# Fitting a minibinder to a DUF86 protein

A methionine on a helix of the target, a DUF86 domain-containing protein from an unclassified Microbacterium, offers a flexible, greasy side chain to a 65-residue minibinder.

Target: MTRAPRDRLLDMLASCDAIADHINRDDTDEGILFDALRMRLLEIGEAAKDLPTGLTDTEPEIPWSMIIRTRDRLAHHYFDTTHAIVFEAAHHEVPVLAQAVHRMLAVLDEA

Starting binder: MKISPEAYQAIEDFLESDPDDEDAFEALSENIDEVEYLAKRTKSYYAFAAKLVLQEYERRKRRRQ

Modelled complex:
């Protein structure tokens, strides 16, 4: 039995919010920032794992399988990922995902 | 530019591939223009995944030369 979908969405939002906080701080070493952002991306992929298709189908523009697969590459296989790719994801792709997760929570709350 | 299902599948397969997986490398090569478009033109996780894949693809291509 997996965790409840609402709890998974809330975990995803918490990680998205942490990413936003991390990138708005200018006093963090770049290596530490990269590691923190990488960890939050890992958490997002883990929380997205096993979300029910009825819920993910409400946001078909979000590549759910790729979110999970990039988590695997960040955790278990060392792609030689530049810091720039992770930083751009934090600034650009994560906010789009966060907006989608907010909509999915609203769907659950109104059901 | 509309991105084909084949291009999306090539990215997913490449993320799962080992460096010596010739089928994944060839599939990505056949779809490279669409993958580059995704990396530059979208703000979804497709762009993130495409960038990760392109960086590794260039490394594997150089090793094959």
């Amino acid at each position: 039995m997996t965790r409840a979908p609402r709890d998974r969405l809330l975990d995803m939002l918490a990680s998205c919010d942490a990413i936003a906080d991390h990138i708005n701080r200018d006093d963090t070493d770049e290596g530490i920032l990269f590691d923190a952002l990488r960890m939050r991306l890992l958490e997002i992929g883990e929380a997205a794992k096993d979300l029910p298709t009825g819920l993910t189908d409400t946001e078909p523009e979000i590549p759910w399988s790729m979110i999970i697969r990039t988590r695997d590459r960040l955790a278990h296989h060392y792609f030689d990922t530049t810091h720039a790719i992770v930083f751009e994801a934090a600034h650009h792709e994560v906010p789009v995902l966060a907006q989608a997760v907010h909509r999915m929570l609203a769907v659950l709350d109104e059901a | 530019m509309k991105i084909s299902p084949e291009a999306y599948q090539a990215i997913e397969d490449f993320l799962e591939s080992d460096p010596d997986d010739e089928d994944a490398f060839e599939a990505l090569s056949e779809n490279i223009d669409e993958v580059e478009y995704l990396a530059k033109r979208t703000k979804s996780y497709y762009a993130f995944a495409a960038k990760l894949v392109l960086q590794e693809y260039e490394r594997r291509k150089r090793r094959r030369q």

All structures and binding outcomes here are computational estimates, and none has been measured. Each design is compared with the baseline, the best design so far. Swapped residues are the binder's; their contact partners are the target's.

## Phenylalanine 14 to methionine

Problem: Phe14, on the binder's first helix, makes no steady target contact. Does methionine change anything?

Solution: Computed binding goes up, and this becomes the baseline. Met14 only grazes Arg73, so the benefit may be indirect: the binder's Glu56 gains a salt bridge to Arg73, and its Gln55 a hydrogen bond to Asp80's backbone.

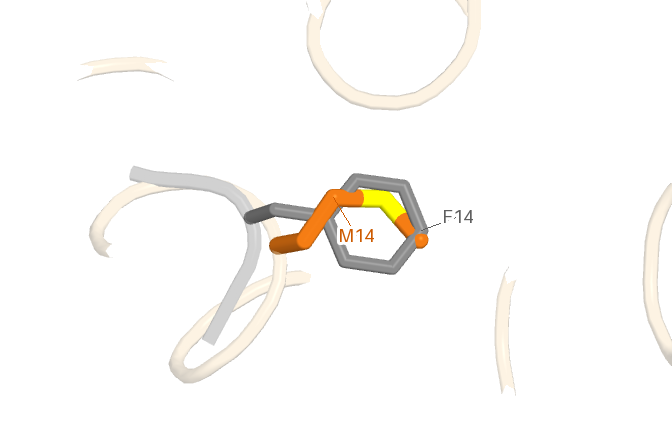
Phenylalanine 14 (gray) to methionine (orange), with no target residue (otherwise blue) close enough to draw. The close-ups each come from a single predicted structure, whose polar contacts are dashed; the discussion ignores those that don't recur across predictions.

## Glutamate 12 to arginine

Problem: Glu12 hydrogen-bonds to Ser65, lies against Met66 and forms a salt bridge with Arg69. What does reversing its charge do?

Solution: The design is predicted to bind worse. Arg12 keeps the packing but loses both polar links, and probably repels Arg69.

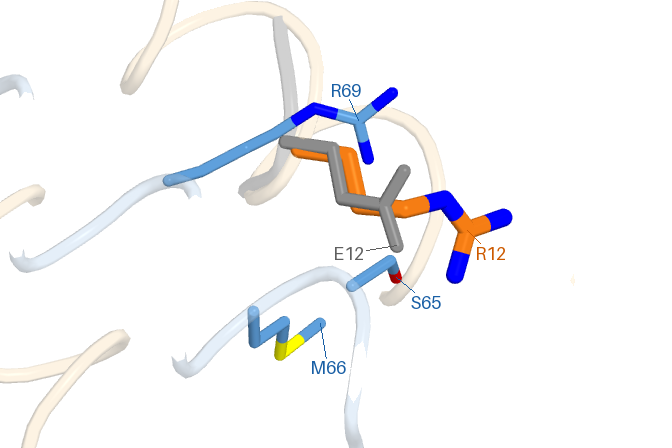
Glutamate 12 to arginine, beside target Ser65, Met66 and Arg69.

## Glutamate 12 to aspartate

Problem: Can a shorter acid serve Glu12's partners, Ser65, Met66 and Arg69?

Solution: It comes out behind in the prediction. Asp12 keeps the Arg69 salt bridge but misses Ser65 and Met66, suggesting that reach matters alongside charge.

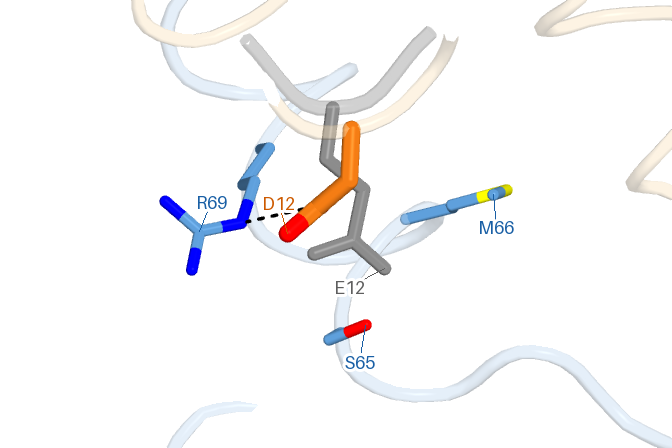
Glutamate 12 to aspartate, with target Ser65, Met66 and Arg69.

## Isoleucine 11 to alanine, leucine 15 to phenylalanine

Problem: On the first helix, Ile11 touches Met66, while Leu15 meets Arg69 and Arg73. What if one shrinks and the other grows?

Solution: Computed binding goes down. Ala11 scarcely reaches Met66, and Phe15 rests on Arg69 and Thr70. Either lost packing or added bulk could be responsible.

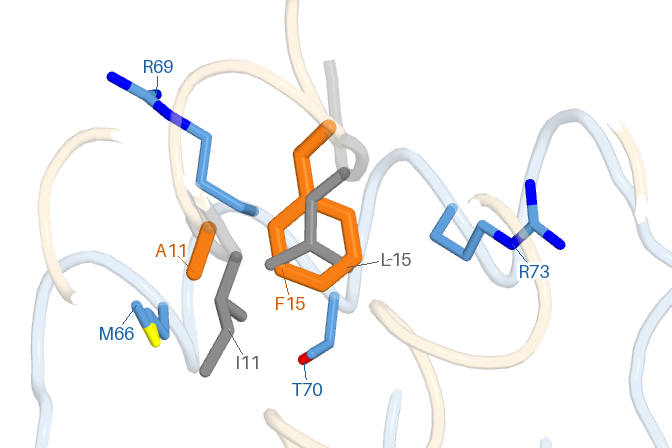
Isoleucine 11 to alanine and leucine 15 to phenylalanine, near target Met66, Arg69, Thr70 and Arg73.

## Arginine 59 to isoleucine

Problem: Arg59, on the binder's third helix, touches Asp80 but sits near the like-charged Arg73. How does uncharged isoleucine fare?

Solution: Predicted binding is about level, so the baseline stays. Ile59 just brushes Asp80; lost contact and relieved repulsion may cancel.

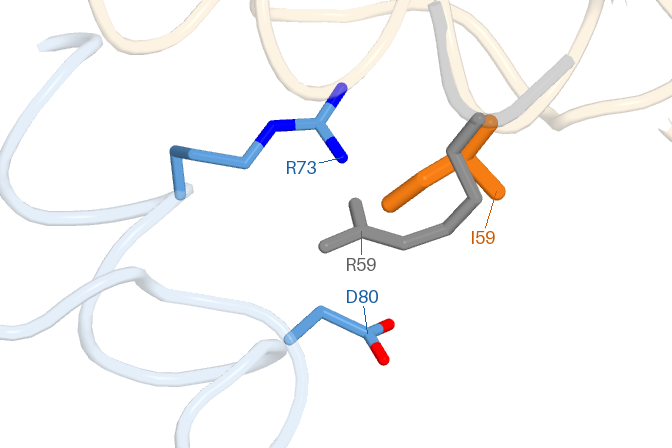
Arginine 59 to isoleucine, with target Arg73 and Asp80.

## Alanine 49 to proline

Problem: Ala49, in the third helix, rests on Met66. What happens with proline's rigid ring?

Solution: This design comes out ahead in the prediction and becomes the baseline. Pro49 still meets Met66, while the binder's Tyr8 gains a hydrogen bond to Ser65 and its Tyr45 reaches Glu93. Other contacts fade, so proline may be reseating the helix.

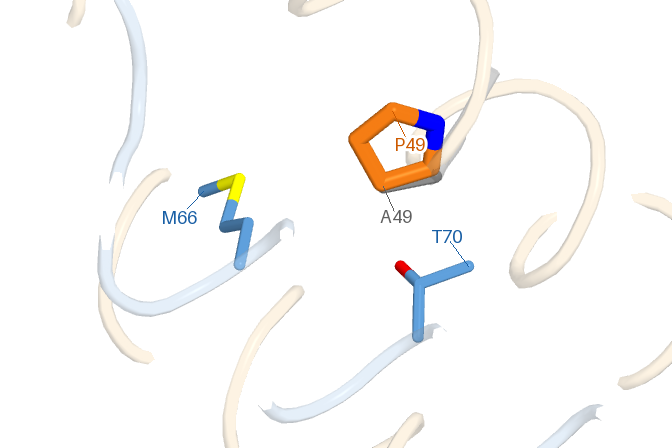
Alanine 49 to proline, beside target Met66 and Thr70.

## Leucine 15 to tryptophan

Problem: Leu15 now leans on Arg69. How does a much larger side chain fare?

Solution: Computed binding goes down sharply. Trp15 contacts Thr70 and Arg73, but the binder's Glu12 loses its hydrogen bond to Ser65, and its Glu56 the bridge to Arg73. The bulk probably displaces useful neighbors.

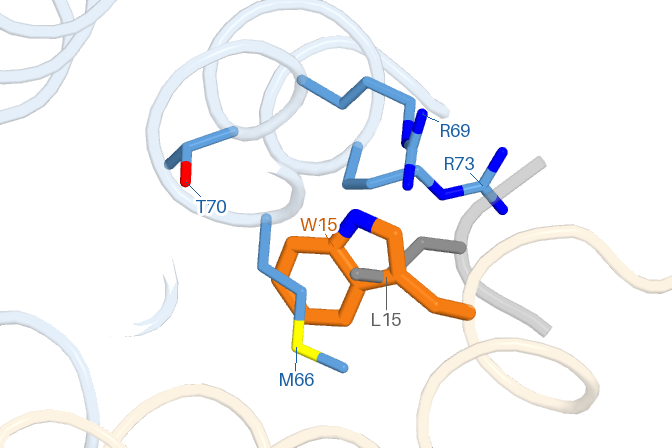
Leucine 15 to tryptophan, among target Met66, Arg69, Thr70 and Arg73.

## Lysine 51 to asparagine

Problem: Lys51, on the third helix, lies against Ile85 and pairs with Glu88. What does a short, neutral amide do?

Solution: The prediction hardly moves, and lysine stays. Asn51 still touches Ile85, so the salt bridge appears dispensable.

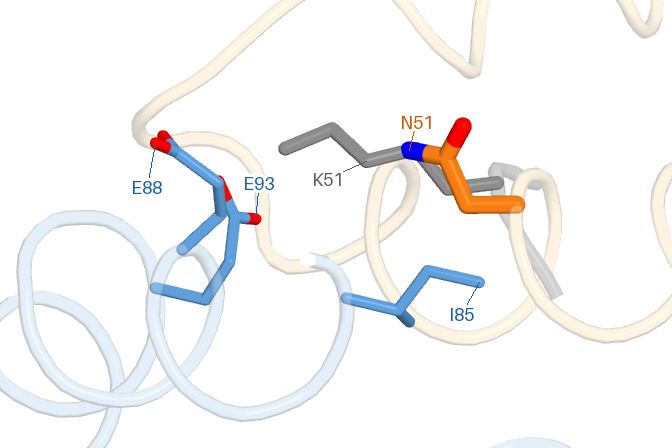
Lysine 51 to asparagine, with target Ile85, Glu88 and Glu93.

## Phenylalanine 48 to isoleucine

Problem: Phe48 nestles among Leu41, Thr70, Ile85, Ala89 and Glu93. Can a smaller hydrophobic residue take its place?

Solution: The design is predicted to bind worse. Ile48 touches Glu88, Ala89 and Glu93 but loses Leu41, Thr70 and Ile85, apparently leaving the pocket underfilled.

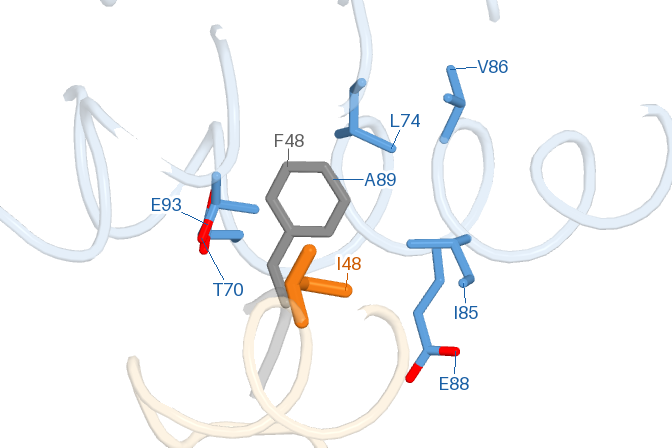
Phenylalanine 48 to isoleucine, near target Thr70, Leu74, Ile85, Ala89 and Glu93.

## Arginine 59 to asparagine

Problem: In this baseline, Arg59 touches Asp80 and hydrogen-bonds to its backbone. What changes with asparagine?

Solution: Computed binding is essentially unchanged, and arginine remains. Asn59 has no lasting target contact, suggesting that this position contributes little.

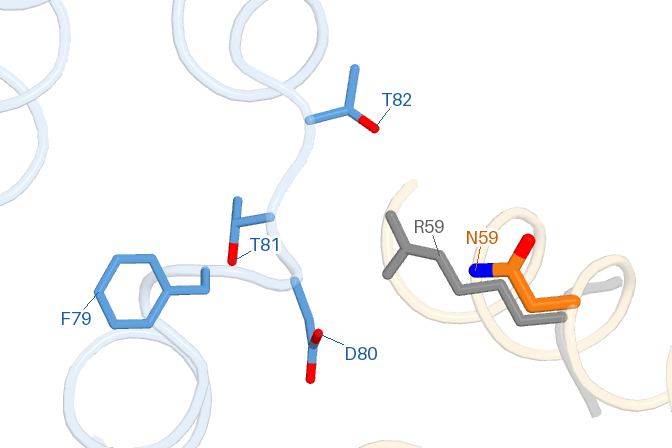
Arginine 59 to asparagine, by target Phe79, Asp80, Thr81 and Thr82.

## Glutamate 16 to phenylalanine

Problem: Glu16, on the first helix, forms a salt bridge with Arg69. How does an aromatic ring compare?

Solution: It comes out behind in the prediction. Phe16 lies against Arg69 and Asp72, and the binder's Glu12 loses its own Arg69 bridge and Met66 contact. That disturbance may be the main cost.

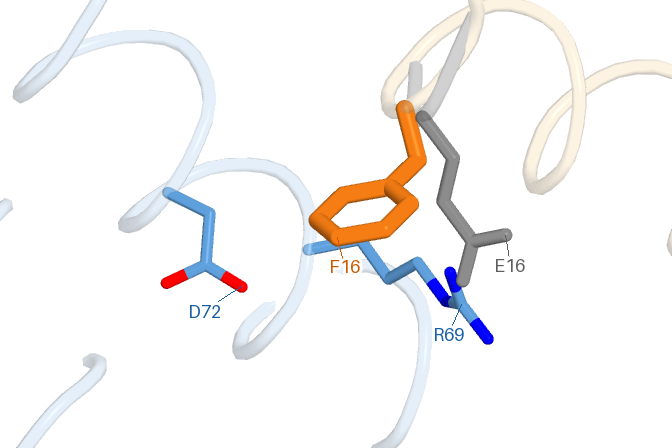
Glutamate 16 to phenylalanine, beside target Arg69 and Asp72.

## Methionine 14 to aspartate

Problem: Met14 only skims Arg73. What does an acid do here?

Solution: Predicted binding holds about steady, so methionine stays. Asp14 gains a salt bridge and a backbone hydrogen bond with Arg73, but the binder's Glu56 loses its bridge there, perhaps an even trade.

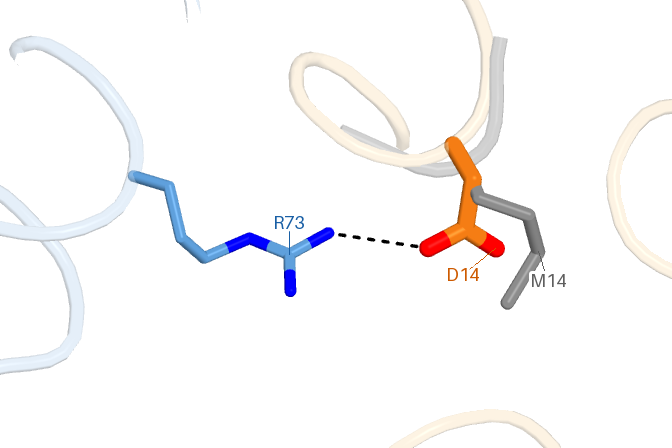
Methionine 14 to aspartate, with target Arg73.

## Lysine 51 to leucine

Problem: Lys51 meets both hydrophobic Ile85 and acidic Glu88. How does leucine suit them?

Solution: The design is predicted to bind far worse, with no reliable placement on the target. Since asparagine is tolerated, the likelier problem is a greasy side chain beside acidic residues, rather than the missing charge.

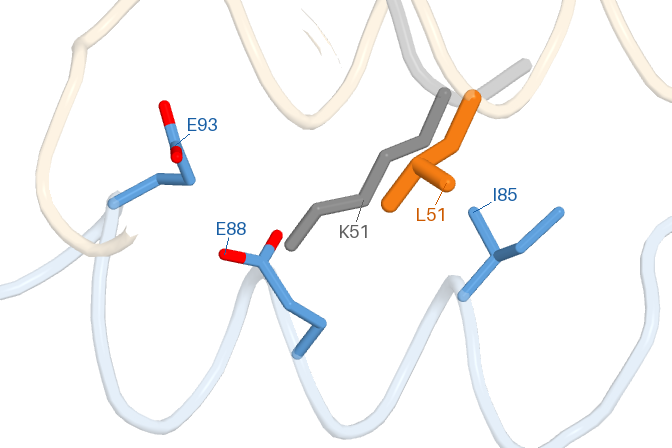
Lysine 51 to leucine, near target Ile85, Glu88 and Glu93.

## Glutamine 55 to lysine

Problem: Gln55, on the third helix, touches Ile85 and hydrogen-bonds to Thr82's side chain and backbone. What follows from substituting lysine?

Solution: Computed binding goes down steeply, and the binding position becomes uncertain. An amide both donates and accepts hydrogen bonds; lysine only donates, which may not satisfy Thr82.

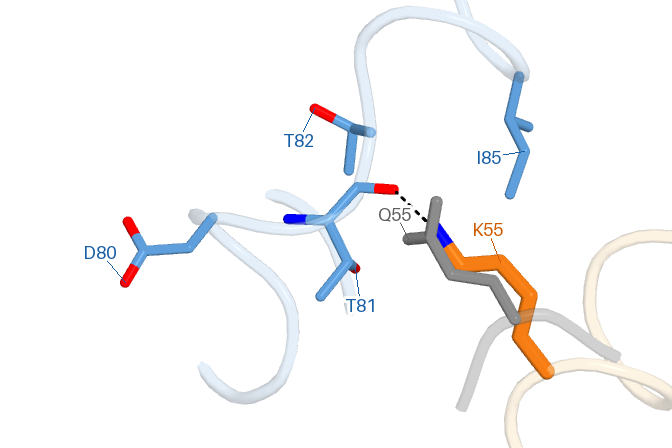
Glutamine 55 to lysine, with target Asp80, Thr81, Thr82 and Ile85.

## Tyrosine 45 to glutamate

Problem: Tyr45, on the third helix, contacts Pro63, Ile67, Glu93 and Leu97. How does an acid fare?

Solution: It comes out far behind in the prediction, without a trustworthy docked structure. A charge probably suits this largely hydrophobic patch poorly.

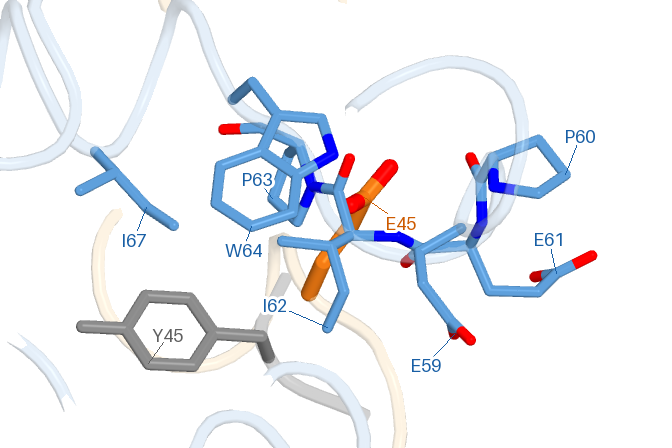
Tyrosine 45 to glutamate, laid onto the earlier design's pose near target Glu61, Ile62, Pro63 and Ile67.

## Glutamate 16 to alanine, tyrosine 46 to glutamate

Problem: Glu16 pairs with Arg69, while Tyr46, on the third helix, covers Pro63 and Met66. What do these swaps do together?

Solution: The design is predicted to bind better, and both swaps enter the baseline. Ala16 hardly reaches Arg69, Glu46 keeps only Pro63, and the binder's Gln55 settles against Thr82. The contacts do not clearly explain the gain, and neither swap can be credited alone.

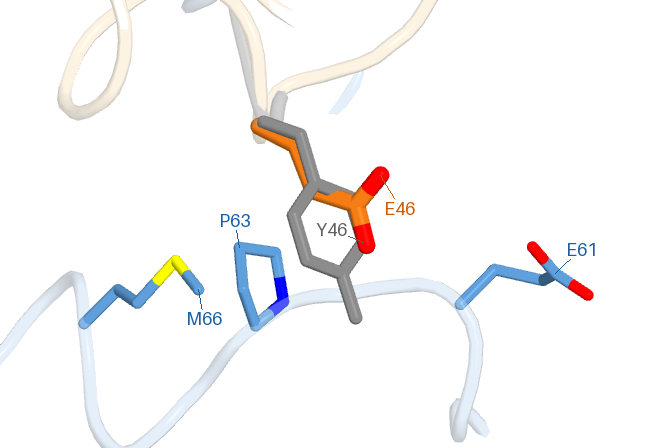
Tyrosine 46 to glutamate, beside target Glu61, Pro63 and Met66.

## Tyrosine 45 to methionine

Problem: Tyr45 still spans Pro63, Ile67, Glu93 and Leu97. What about a flexible hydrophobic chain?

Solution: Computed binding goes down a long way. Met45 loses Leu97 while keeping the other partners, suggesting that the ring's breadth matters beyond simple greasiness.

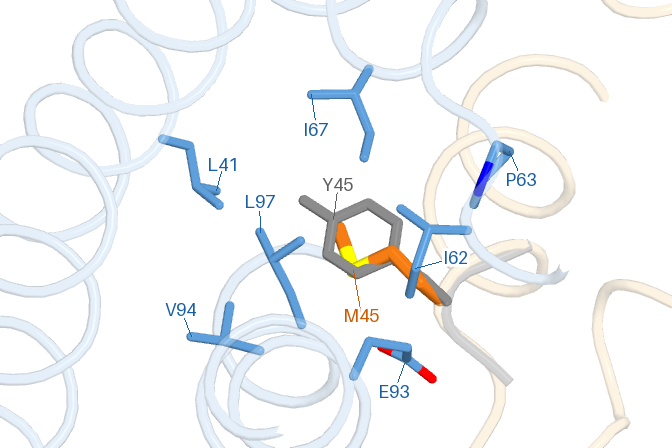
Tyrosine 45 to methionine, among target Pro63, Ile67, Glu93 and Leu97.

## Tyrosine 45 to lysine

Problem: Tyr45's partners include acidic Glu93 alongside Pro63, Ile67 and Leu97. How does a positive charge fare?

Solution: The design is predicted to bind much worse, and no dependable arrangement emerges. Like glutamate and methionine, lysine lacks the broad ring this patch seems to need.

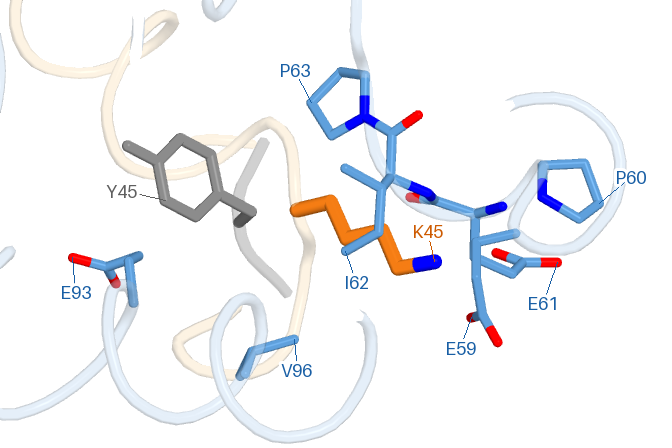
Tyrosine 45 to lysine, laid onto the earlier design's pose near target Glu61, Pro63, Glu93 and Val96.

## Glutamate 46 to lysine

Problem: Glu46 rests on Pro63, in a target loop. What does the opposite charge do?

Solution: Computed binding goes up, and this becomes the baseline. Lys46 keeps Pro63 and forms a salt bridge with Glu61, while the binder's Tyr45 adds Val94. Complementing the acidic loop likely helps.

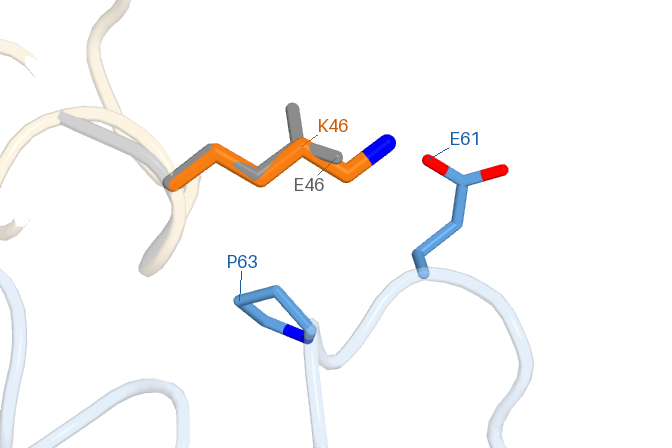
Glutamate 46 to lysine, with target Glu61 and Pro63.

## What this target wants

The best design carries Met14, Ala16, Lys46 and Pro49. It comes out far ahead of the start in the prediction, with a confidently modelled interface.

Final binder: MKISPEAYQAIEDMLASDPDDEDAFEALSENIDEVEYLAKRTKSYKAFPAKLVLQEYERRKRRRQ

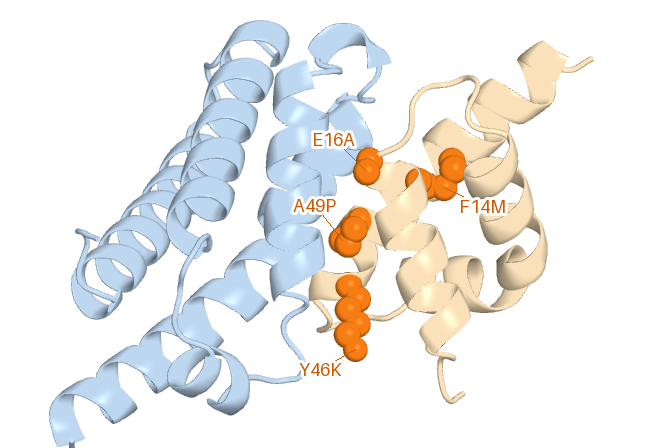
The final complex, with the target pale blue, the binder pale orange and the changed side chains as orange spheres.

The predictions favor aromatic anchors on the binder's third helix: Tyr45 across the target's Pro63, Ile67 and Leu97, and Phe48 in the pocket by Leu41 and Ile85. Around them, they favor Lys46 facing the target's Glu61, Pro49 against Met66, a polar residue at 51, and Gln55 bonding to Thr82. On the first helix, they favor Glu12, long enough to reach both Ser65 and Arg69, with Ile11 and Leu15 providing moderate hydrophobic packing. Position 59 is tolerant, and 14 takes methionine or aspartate.

The predictions argue against replacing either anchor ring, shortening or reversing the charge of Glu12, and placing bulky aromatics at 15 or 16, leucine at 51 or lysine at 55.